The target is antigen TpF1 from Treponema pallidum.

Target sequence: NMCTDGKKYHSTATSAAVGASAPGVPDARAIAAICEQLRQHVADLGVLYIKLHNYHWHIYGIEFKQVHELLEEYYVSVTEAFDTIAERLLQLGAQAPASMAEYLALSGIAEETEKEITIVSALARVKRDFEYLSTRFSQTQVLAAESGDAVTDGIITDILRTLGKAIWMLGATLKA

Starting binder sequence: DLLVEIVRSAKSDAEFERRVEALIRKIDDDDAGDEEAFYRYFSREQAAANRALQREELSSSPASRRLADRFRFLLDRVTAALLRRARDRAQ

Here is the predicted structure of the unmutated complex.
Amino acid sequence: NMCTDGKKYHSTATSAAVGASAPGVPDARAIAAICEQLRQHVADLGVLYIKLHNYHWHIYGIEFKQVHELLEEYYVSVTEAFDTIAERLLQLGAQAPASMAEYLALSGIAEETEKEITIVSALARVKRDFEYLSTRFSQTQVLAAESGDAVTDGIITDILRTLGKAIWMLGATLKA
Amino acid sequence: DLLVEIVRSAKSDAEFERRVEALIRKIDDDDAGDEEAFYRYFSREQAAANRALQREELSSSPASRRLADRFRFLLDRVTAALLRRARDRAQ
Repeated sequence: NMCTDGKKYHSTATSAAVGASAPGVPDARAIAAICEQLRQHVADLGVLYIKLHNYHWHIYGIEFKQVHELLEEYYVSVTEAFDTIAERLLQLGAQAPASMAEYLALSGIAEETEKEITIVSALARVKRDFEYLSTRFSQTQVLAAESGDAVTDGIITDILRTLGKAIWMLGATLKA
Repeated sequence: DLLVEIVRSAKSDAEFERRVEALIRKIDDDDAGDEEAFYRYFSREQAAANRALQREELSSSPASRRLADRFRFLLDRVTAALLRRARDRAQ
């Protein structure tokens, strides 16, 4: 569906402004939309990294040790996704948000302010944040796929696989 | 915060739905001169609305459930409109 230059057509005054792209590289107009989504994802993961540490430190309950360790696995995974998405922004020719002020402005994840929280409550909130991320990443994936950005599509597939496993395990843990 | 205000200030479901439809038409039709600024503006609006949604989800009161439902509806509609806009202007 992307128009390339040099085909038989009326290549008059307006065709020079439209950039056709190689497979896996989105056109310039799609890049703006994709990059704004990726910027929000970086901010979401940045806020969630701190939020997971809050829970890692401040949960209480009978299964503390197991959940304490699980939350660490989660924030390790979050920071890996964070770096991957930030670097994809750079690869697309954009900048990544890199300050706490930007993260708070761009993130759809609310900070956690409780300093004492039950395990059940914390895990329910983590599951909700992972579900939010899964929804938002899926939306970006649709845009990337329709725009021919196979690399962003692939990055998001890997992250969605990790989120799906975490959501399933949290659901099983919270089912009682 | 435009999206949050639409959800919180609408006095009836009918008013809410009317304001949502008006917003969607503006997203579909607006000839923004700067597309990056347009998407950046709505990205911030979506973020604020989602944070508000998360806070309403902490309560099980009927009022909070109603607001949460409004937030979800509005966010879904805005996202669909922004994706449609991005596709239409990419050609």

All structures and binding effects described here are computed by a model, and none is an experimental result.

## Round 1

What does Q46Y + Q54F do to the starting binder?

Prediction: The pair is expected to hurt badly and is discarded. On binder helix 3, Gln54 hydrogen-bonds to the target's Ala110 backbone and Asp129, while Gln46 only grazes target Arg136. The mutant cannot be placed reliably. Phenylalanine's inability to form those bonds is a plausible cause, though Tyr46 may contribute.

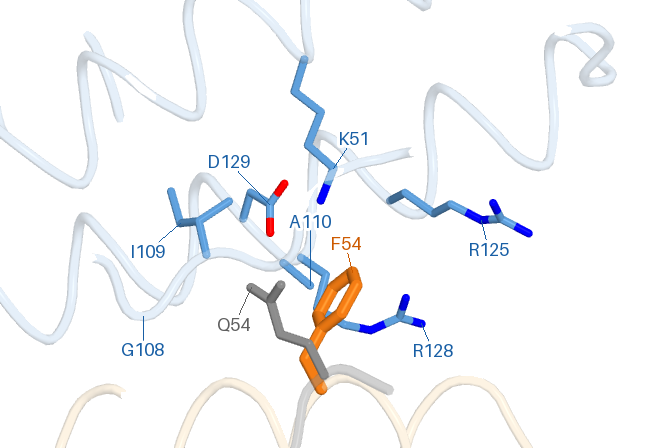
Q54F near target Ala110 and Asp129, with the old side chain gray, the new one orange and target residues blue. In every panel, a dashed line is a polar contact in that particular model; the discussion ignores those that don't recur across predictions.

## Round 2

How does A52S + R77Q fare?

Prediction: It is predicted to be harmless but no improvement, so the starting binder stays. Neither position, on helices 3 and 4 respectively, holds a target contact before or after. The binder shifts, gaining backbone hydrogen bonds to target Thr4 and Gly6 but losing the salt bridge from its Arg40 to target Glu36.

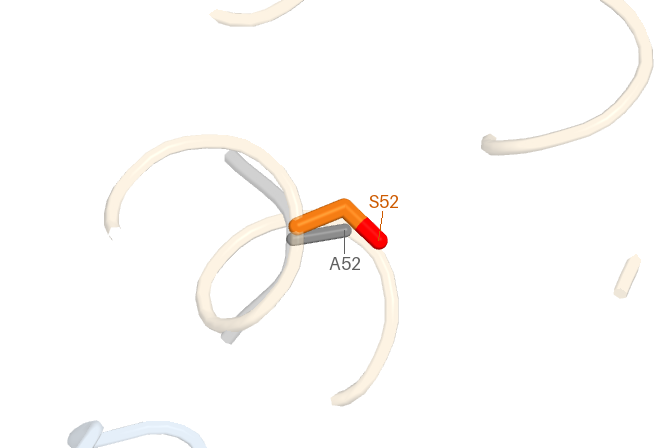
A52S, with no target residue near enough to show.

## Round 3

What follows from K26L + R51L + A90V?

Prediction: Predicted affinity falls, and the set is dropped. Binder Arg51 hydrogen-bonds to the backbone of Ser107 in a target loop. Leucine lies against that loop's Gly108, Ile109 and Ala110 but cannot supply the bond. As the binder moves, its Asn50 and Gln54 also lose bonds to target Gly108 and Asp129, suggesting that nonpolar contact is a poor substitute here. Binder Val90 meets target Asp27 and Ala30, while position 26 stays out of contact.

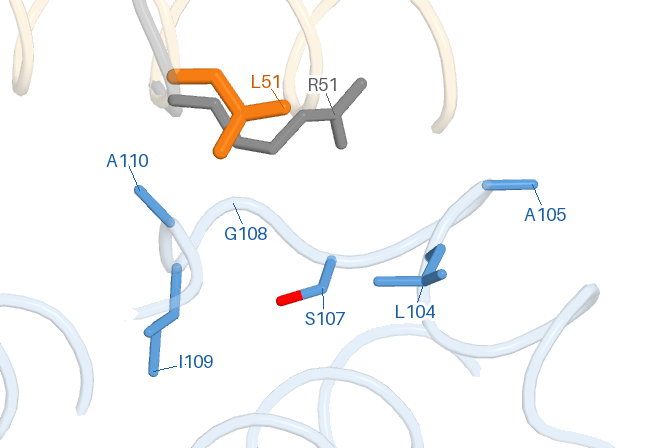
R51L beside target Ser107, Gly108, Ile109 and Ala110.

## Round 4

What is the effect of R51Y + Q54N + T79I?

Prediction: This variant is less likely to bind, by the model, and is not kept. Binder Tyr51 exchanges the bond to target Ser107 for a backbone bond with Gly108. Binder Asn54 bonds to target Gly108 instead of Ala110 and Asp129, perhaps because it is shorter than glutamine. Binder Ile79 settles against target Gln139, but the shifted pose breaks the bond from binder Asn50 to the loop.

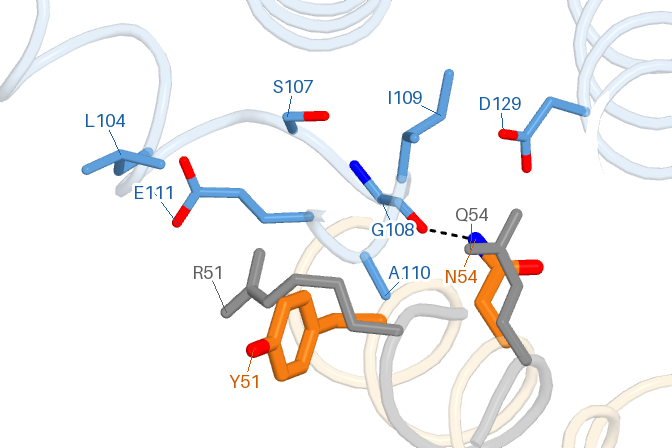
R51Y + Q54N near target Ser107, Gly108, Ala110 and Asp129.

## Round 5

How does the binder respond to D29E + E57G?

Prediction: The pair is predicted to be probably harmful and is left behind. Binder Glu57 forms a salt bridge with target Arg128, whereas glycine offers only a backbone hydrogen bond and may loosen helix 3. The binder shifts, and its Asn50 again loses the loop bond. Binder position 29 has no lasting contact either way.

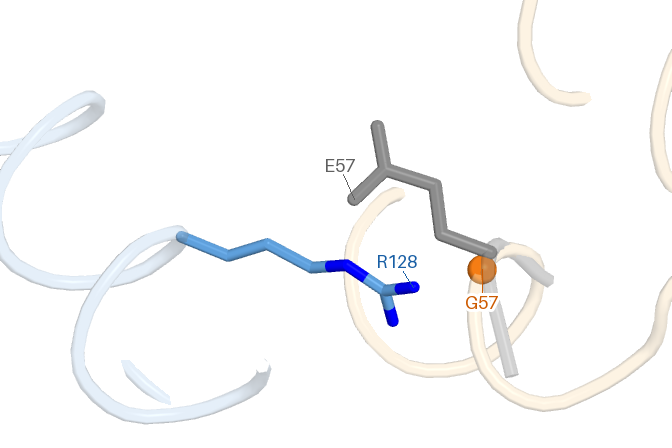
E57G next to target Arg128.

## Round 6

What happens with R51Q + Q54R + R55E?

Prediction: These mutations are expected to hurt, so the starting binder stands. Binder Gln51 preserves the bond to target Ser107, and binder position 55 remains off the interface. Binder Arg54 rests on target Ala110 and Tyr132, but gives up glutamine's hydrogen bonds and brings positive charge close to target Arg128. Lost bonds and repulsion may both lie behind the altered pose.

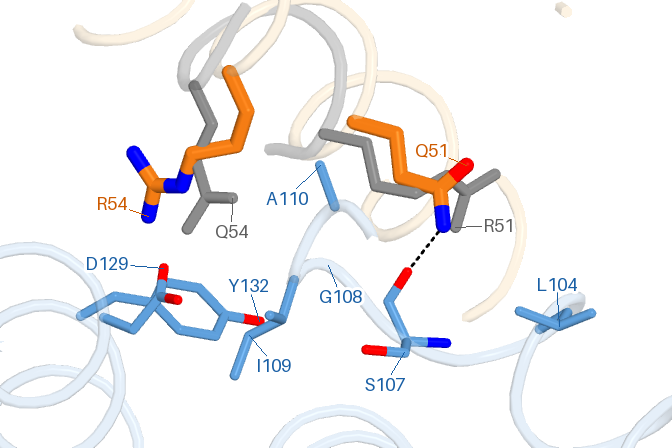
Q54R + R51Q among target Ser107, Ala110, Asp129 and Tyr132.

## Round 7

Where does R44L + N50L + R87Y lead?

Prediction: Predicted affinity falls steeply, and the set is rejected. Binder Asn50 hydrogen-bonds to the target's Gly108 backbone and sits against its Tyr132. Binder Arg44 only brushes target Leu106, and binder Arg87 has no stable partner. The mutant has no dependable pose, and the loss of asparagine's amide is the likeliest explanation, though it is not isolated.

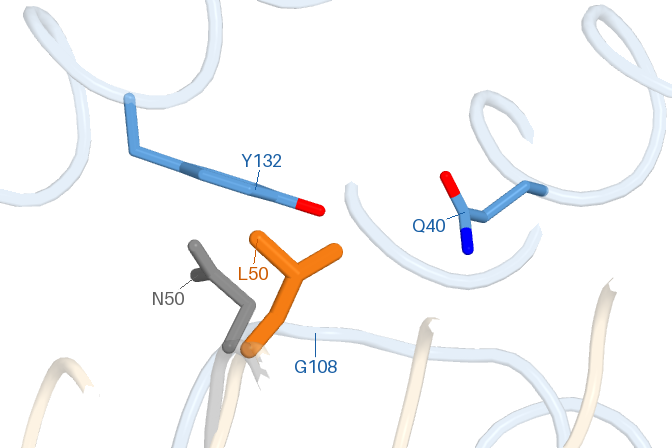
N50L beside target Gln40, Gly108 and Tyr132.

## Round 8

What does Y39L + Q54V + Q91W do?

Prediction: It is predicted to be harmful and is not carried forward. In a shifted pose, binder Leu39 gains contact with target Ala33 and Glu36, and binder Trp91 with target Glu146 and Ser147. Binder Val54 still touches target Ala110, but its side chain cannot hydrogen-bond, and binder Asn50 loses its loop bond too. The added contacts apparently fail to compensate.

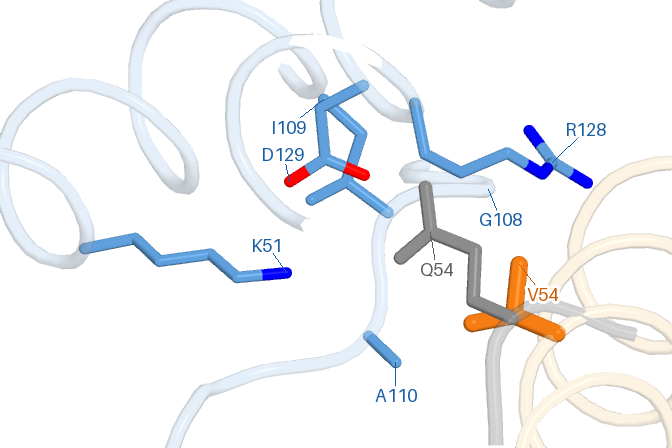
Q54V near target Ala110, Arg128 and Asp129.

## Round 9

How does N50K + R55T + R89Y fare?

Prediction: The variant is far less likely to bind, by the model, and is set aside. Of the replaced binder residues, only Asn50 consistently touches the target. A long, charged lysine may fit poorly by target Gly108 and Tyr132, but there is no trustworthy pose to confirm this.

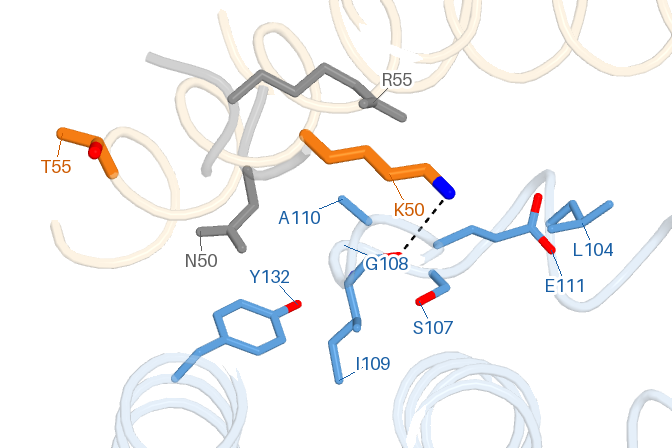
N50K + R55T around target Gly108, Ala110 and Tyr132.

## Round 10

What comes of N50E + R51Q + Q54K?

Prediction: It is expected to hurt greatly, leaving the starting binder as the best design so far. The original side chains bond to the target backbone at Ser107, Gly108 and Ala110. Their replacements are polar too, yet the binder finds no reliable placement. Length and the arrangement of donors and acceptors probably matter more than polarity alone.

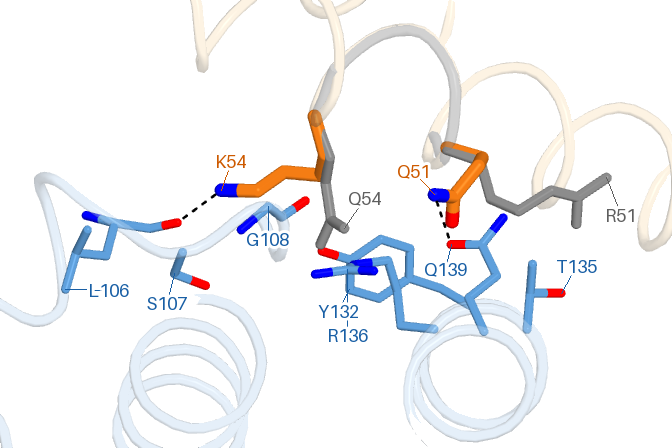
Q54K + R51Q near target Ser107, Gly108, Tyr132 and Arg136, with the old binder overlaid on the new pose.

## Round 11

What is the effect of E36F + R55M?

Prediction: Predicted affinity rises, making this the best design so far. Binder Glu36 touches target Ala32, while phenylalanine spreads across target Arg29, Ala32 and Ala33. Binder position 55, previously out of contact, now grazes target Ala110. Binder Gln54 gains contact with target Arg128, though binder Arg40 loses its salt bridge. Broader packing could help, as could removing a positive charge near the loop, but neither mutation is tested alone.

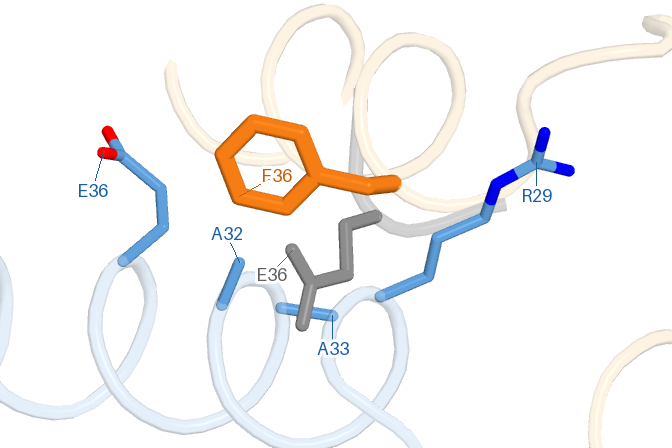
E36F against target Arg29, Ala32, Ala33 and Glu36, with the old binder overlaid on the new pose.

## Round 12

What does N50L + Q54W do to this new design?

Prediction: The pair is predicted to be very harmful and is dropped. Binder Leu50 lies against target Gly108 and Tyr132, and binder Trp54 against target Lys51, Ala110 and Arg125. The hydrogen bonds to target Gly108, Ala110 and Asp129 disappear, and as the binder moves, its Ser43 and Gln46 let go of target Arg136. Hydrophobic bulk seems unable to replace those bonds.

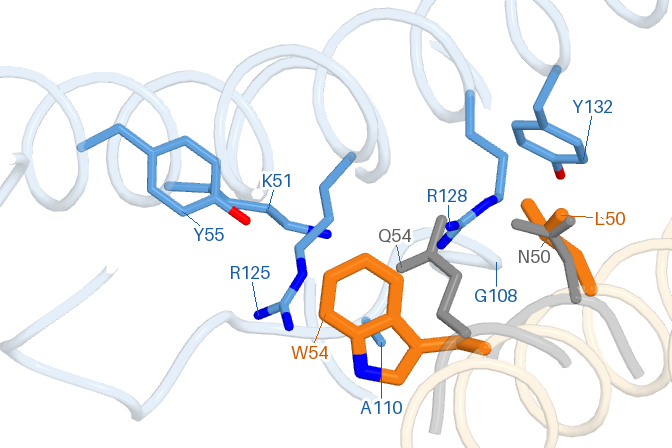
Q54W + N50L among target Lys51, Gly108, Ala110, Arg125 and Tyr132.

## Round 13

How does the binder respond to F36E + A90V?

Prediction: It is more likely to bind, by the model, and both mutations join Met55 in the best design so far. The restored binder Glu36 keeps contact with target Ala32 and hydrogen-bonds to target Asn1, despite sitting near the like-charged target Glu36. Binder Arg40 regains its salt bridge, and binder Val90 touches target Glu146 as alanine does. The recovered polar contacts may explain the gain, and Phe36 is evidently dispensable.

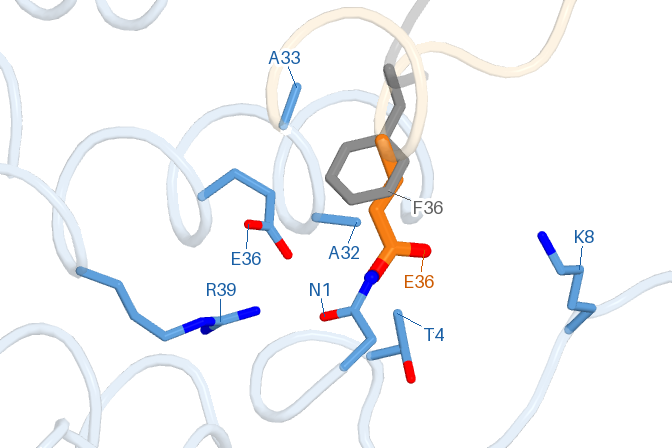
F36E near target Asn1, Ala32 and Glu36.

## Round 14

What happens with R72V + R77Q + V90A?

Prediction: The set is expected to help and gives a new best design so far. On binder helix 4, position 72 goes from no steady contact to brushing target Arg128, position 77 stays uninvolved, and Ala90 still meets target Glu146. Binder Tyr39 gains contact with target Gln37, while binder Glu36 leaves target Asn1. Removing Arg72 might ease repulsion from target Arg128, but the contacts do not clearly explain the gain.

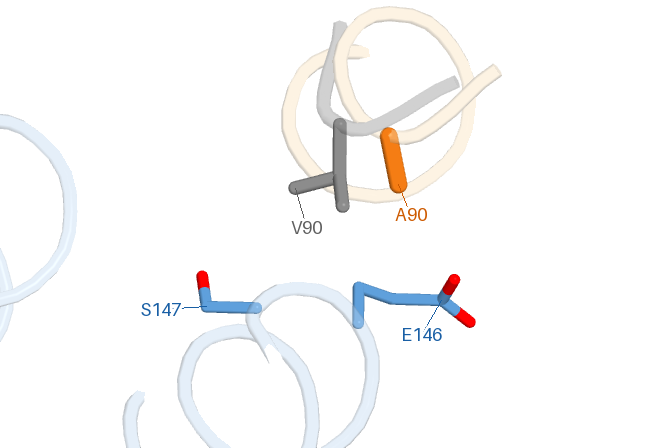
V90A beside target Glu146 and Ser147.

## Round 15

What follows from E36L + S43Q + A86N?

Prediction: Predicted affinity falls sharply, so the set is discarded. Binder Ser43 hydrogen-bonds to target Gln37 and Arg136, where glutamine may be too long. Binder Glu36 rests on target Ala32 and Glu36, and binder Ala86 skims target Val142, Leu143 and Glu146. With no credible pose for the mutant, the cause remains uncertain.

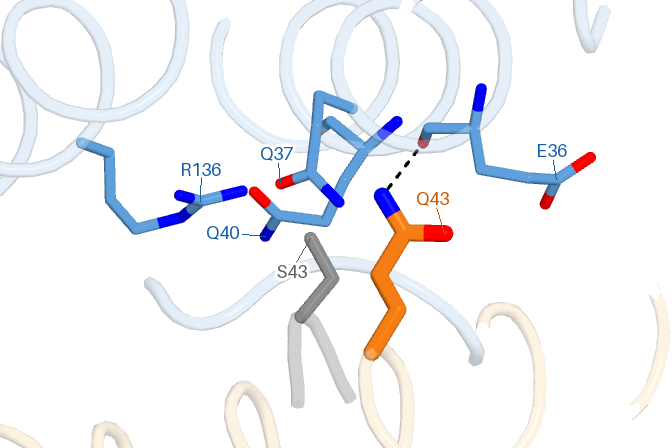
S43Q among target Glu36, Gln37, Gln40 and Arg136.

## Round 16

How does Y39R + E57A + R87L fare?

Prediction: It is predicted to be strongly harmful and is not kept. Binder Tyr39 lies against target Ala33, Gln37 and Leu143, a partly nonpolar patch that may suit arginine poorly. E57A removes the salt bridge to target Arg128, and R87L replaces a side chain resting on target Val142 and Glu146. The mutant cannot be positioned reliably, and any of these changes could be responsible.

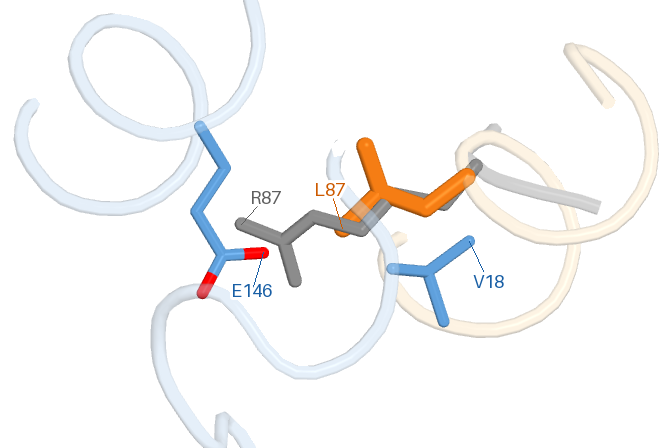
R87L near target Val18 and Glu146, with the old binder overlaid on the new pose.

## The best design and its lessons

The best design overall comes from round 14. It differs from the start by R55M + R72V + R77Q and is far more likely to bind, by the model, with a confidently predicted interface.

Final binder sequence: DLLVEIVRSAKSDAEFERRVEALIRKIDDDDAGDEEAFYRYFSREQAAANRALQMEELSSSPASRRLADRFVFLLDQVTAALLRRARDRAQ

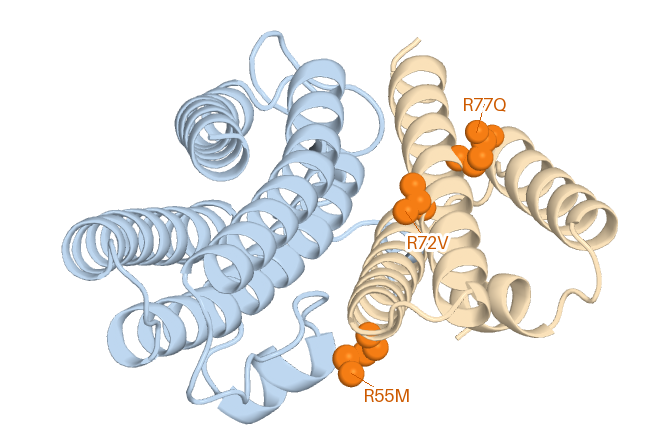
The whole final complex, with the target pale blue, the binder pale orange and side chains that differ from the start as orange spheres.

The predictions favor a precise polar fit between binder helix 3 and the target loop from Ser107 to Ala110. The binder's Asn50 bonds to the loop backbone at Gly108, its Arg51 at Ser107, and its Gln54 at Ala110, while also reaching target Asp129. This suggests a short amide at position 50, a hydrogen-bond donor at 51 and a longer amide at 54, with an acid at 57 to pair with target Arg128.

Earlier in that helix, the favored design has aromatic Tyr39 against target Ala33, Gln37 and Leu143, basic Arg40 paired with target Glu36, small polar Ser43 bonded to target Gln37 and Arg136, and Gln46 bonded to target Gln139. Binder helix 4 lays Thr79, Leu83, Arg87 and Ala90 along the target helix from Thr135 to Glu146. Binder position 36 accepts glutamate or phenylalanine, and position 90 alanine or valine.

The predictions disfavor hydrophobic or charged replacements at binder positions 50 and 54, and probably removal of the acid at 57, although these changes always come with other mutations. They favor keeping the hydrogen-bonding core intact while replacing the peripheral arginines at 55, 72 and 77, taken together, with uncharged side chains.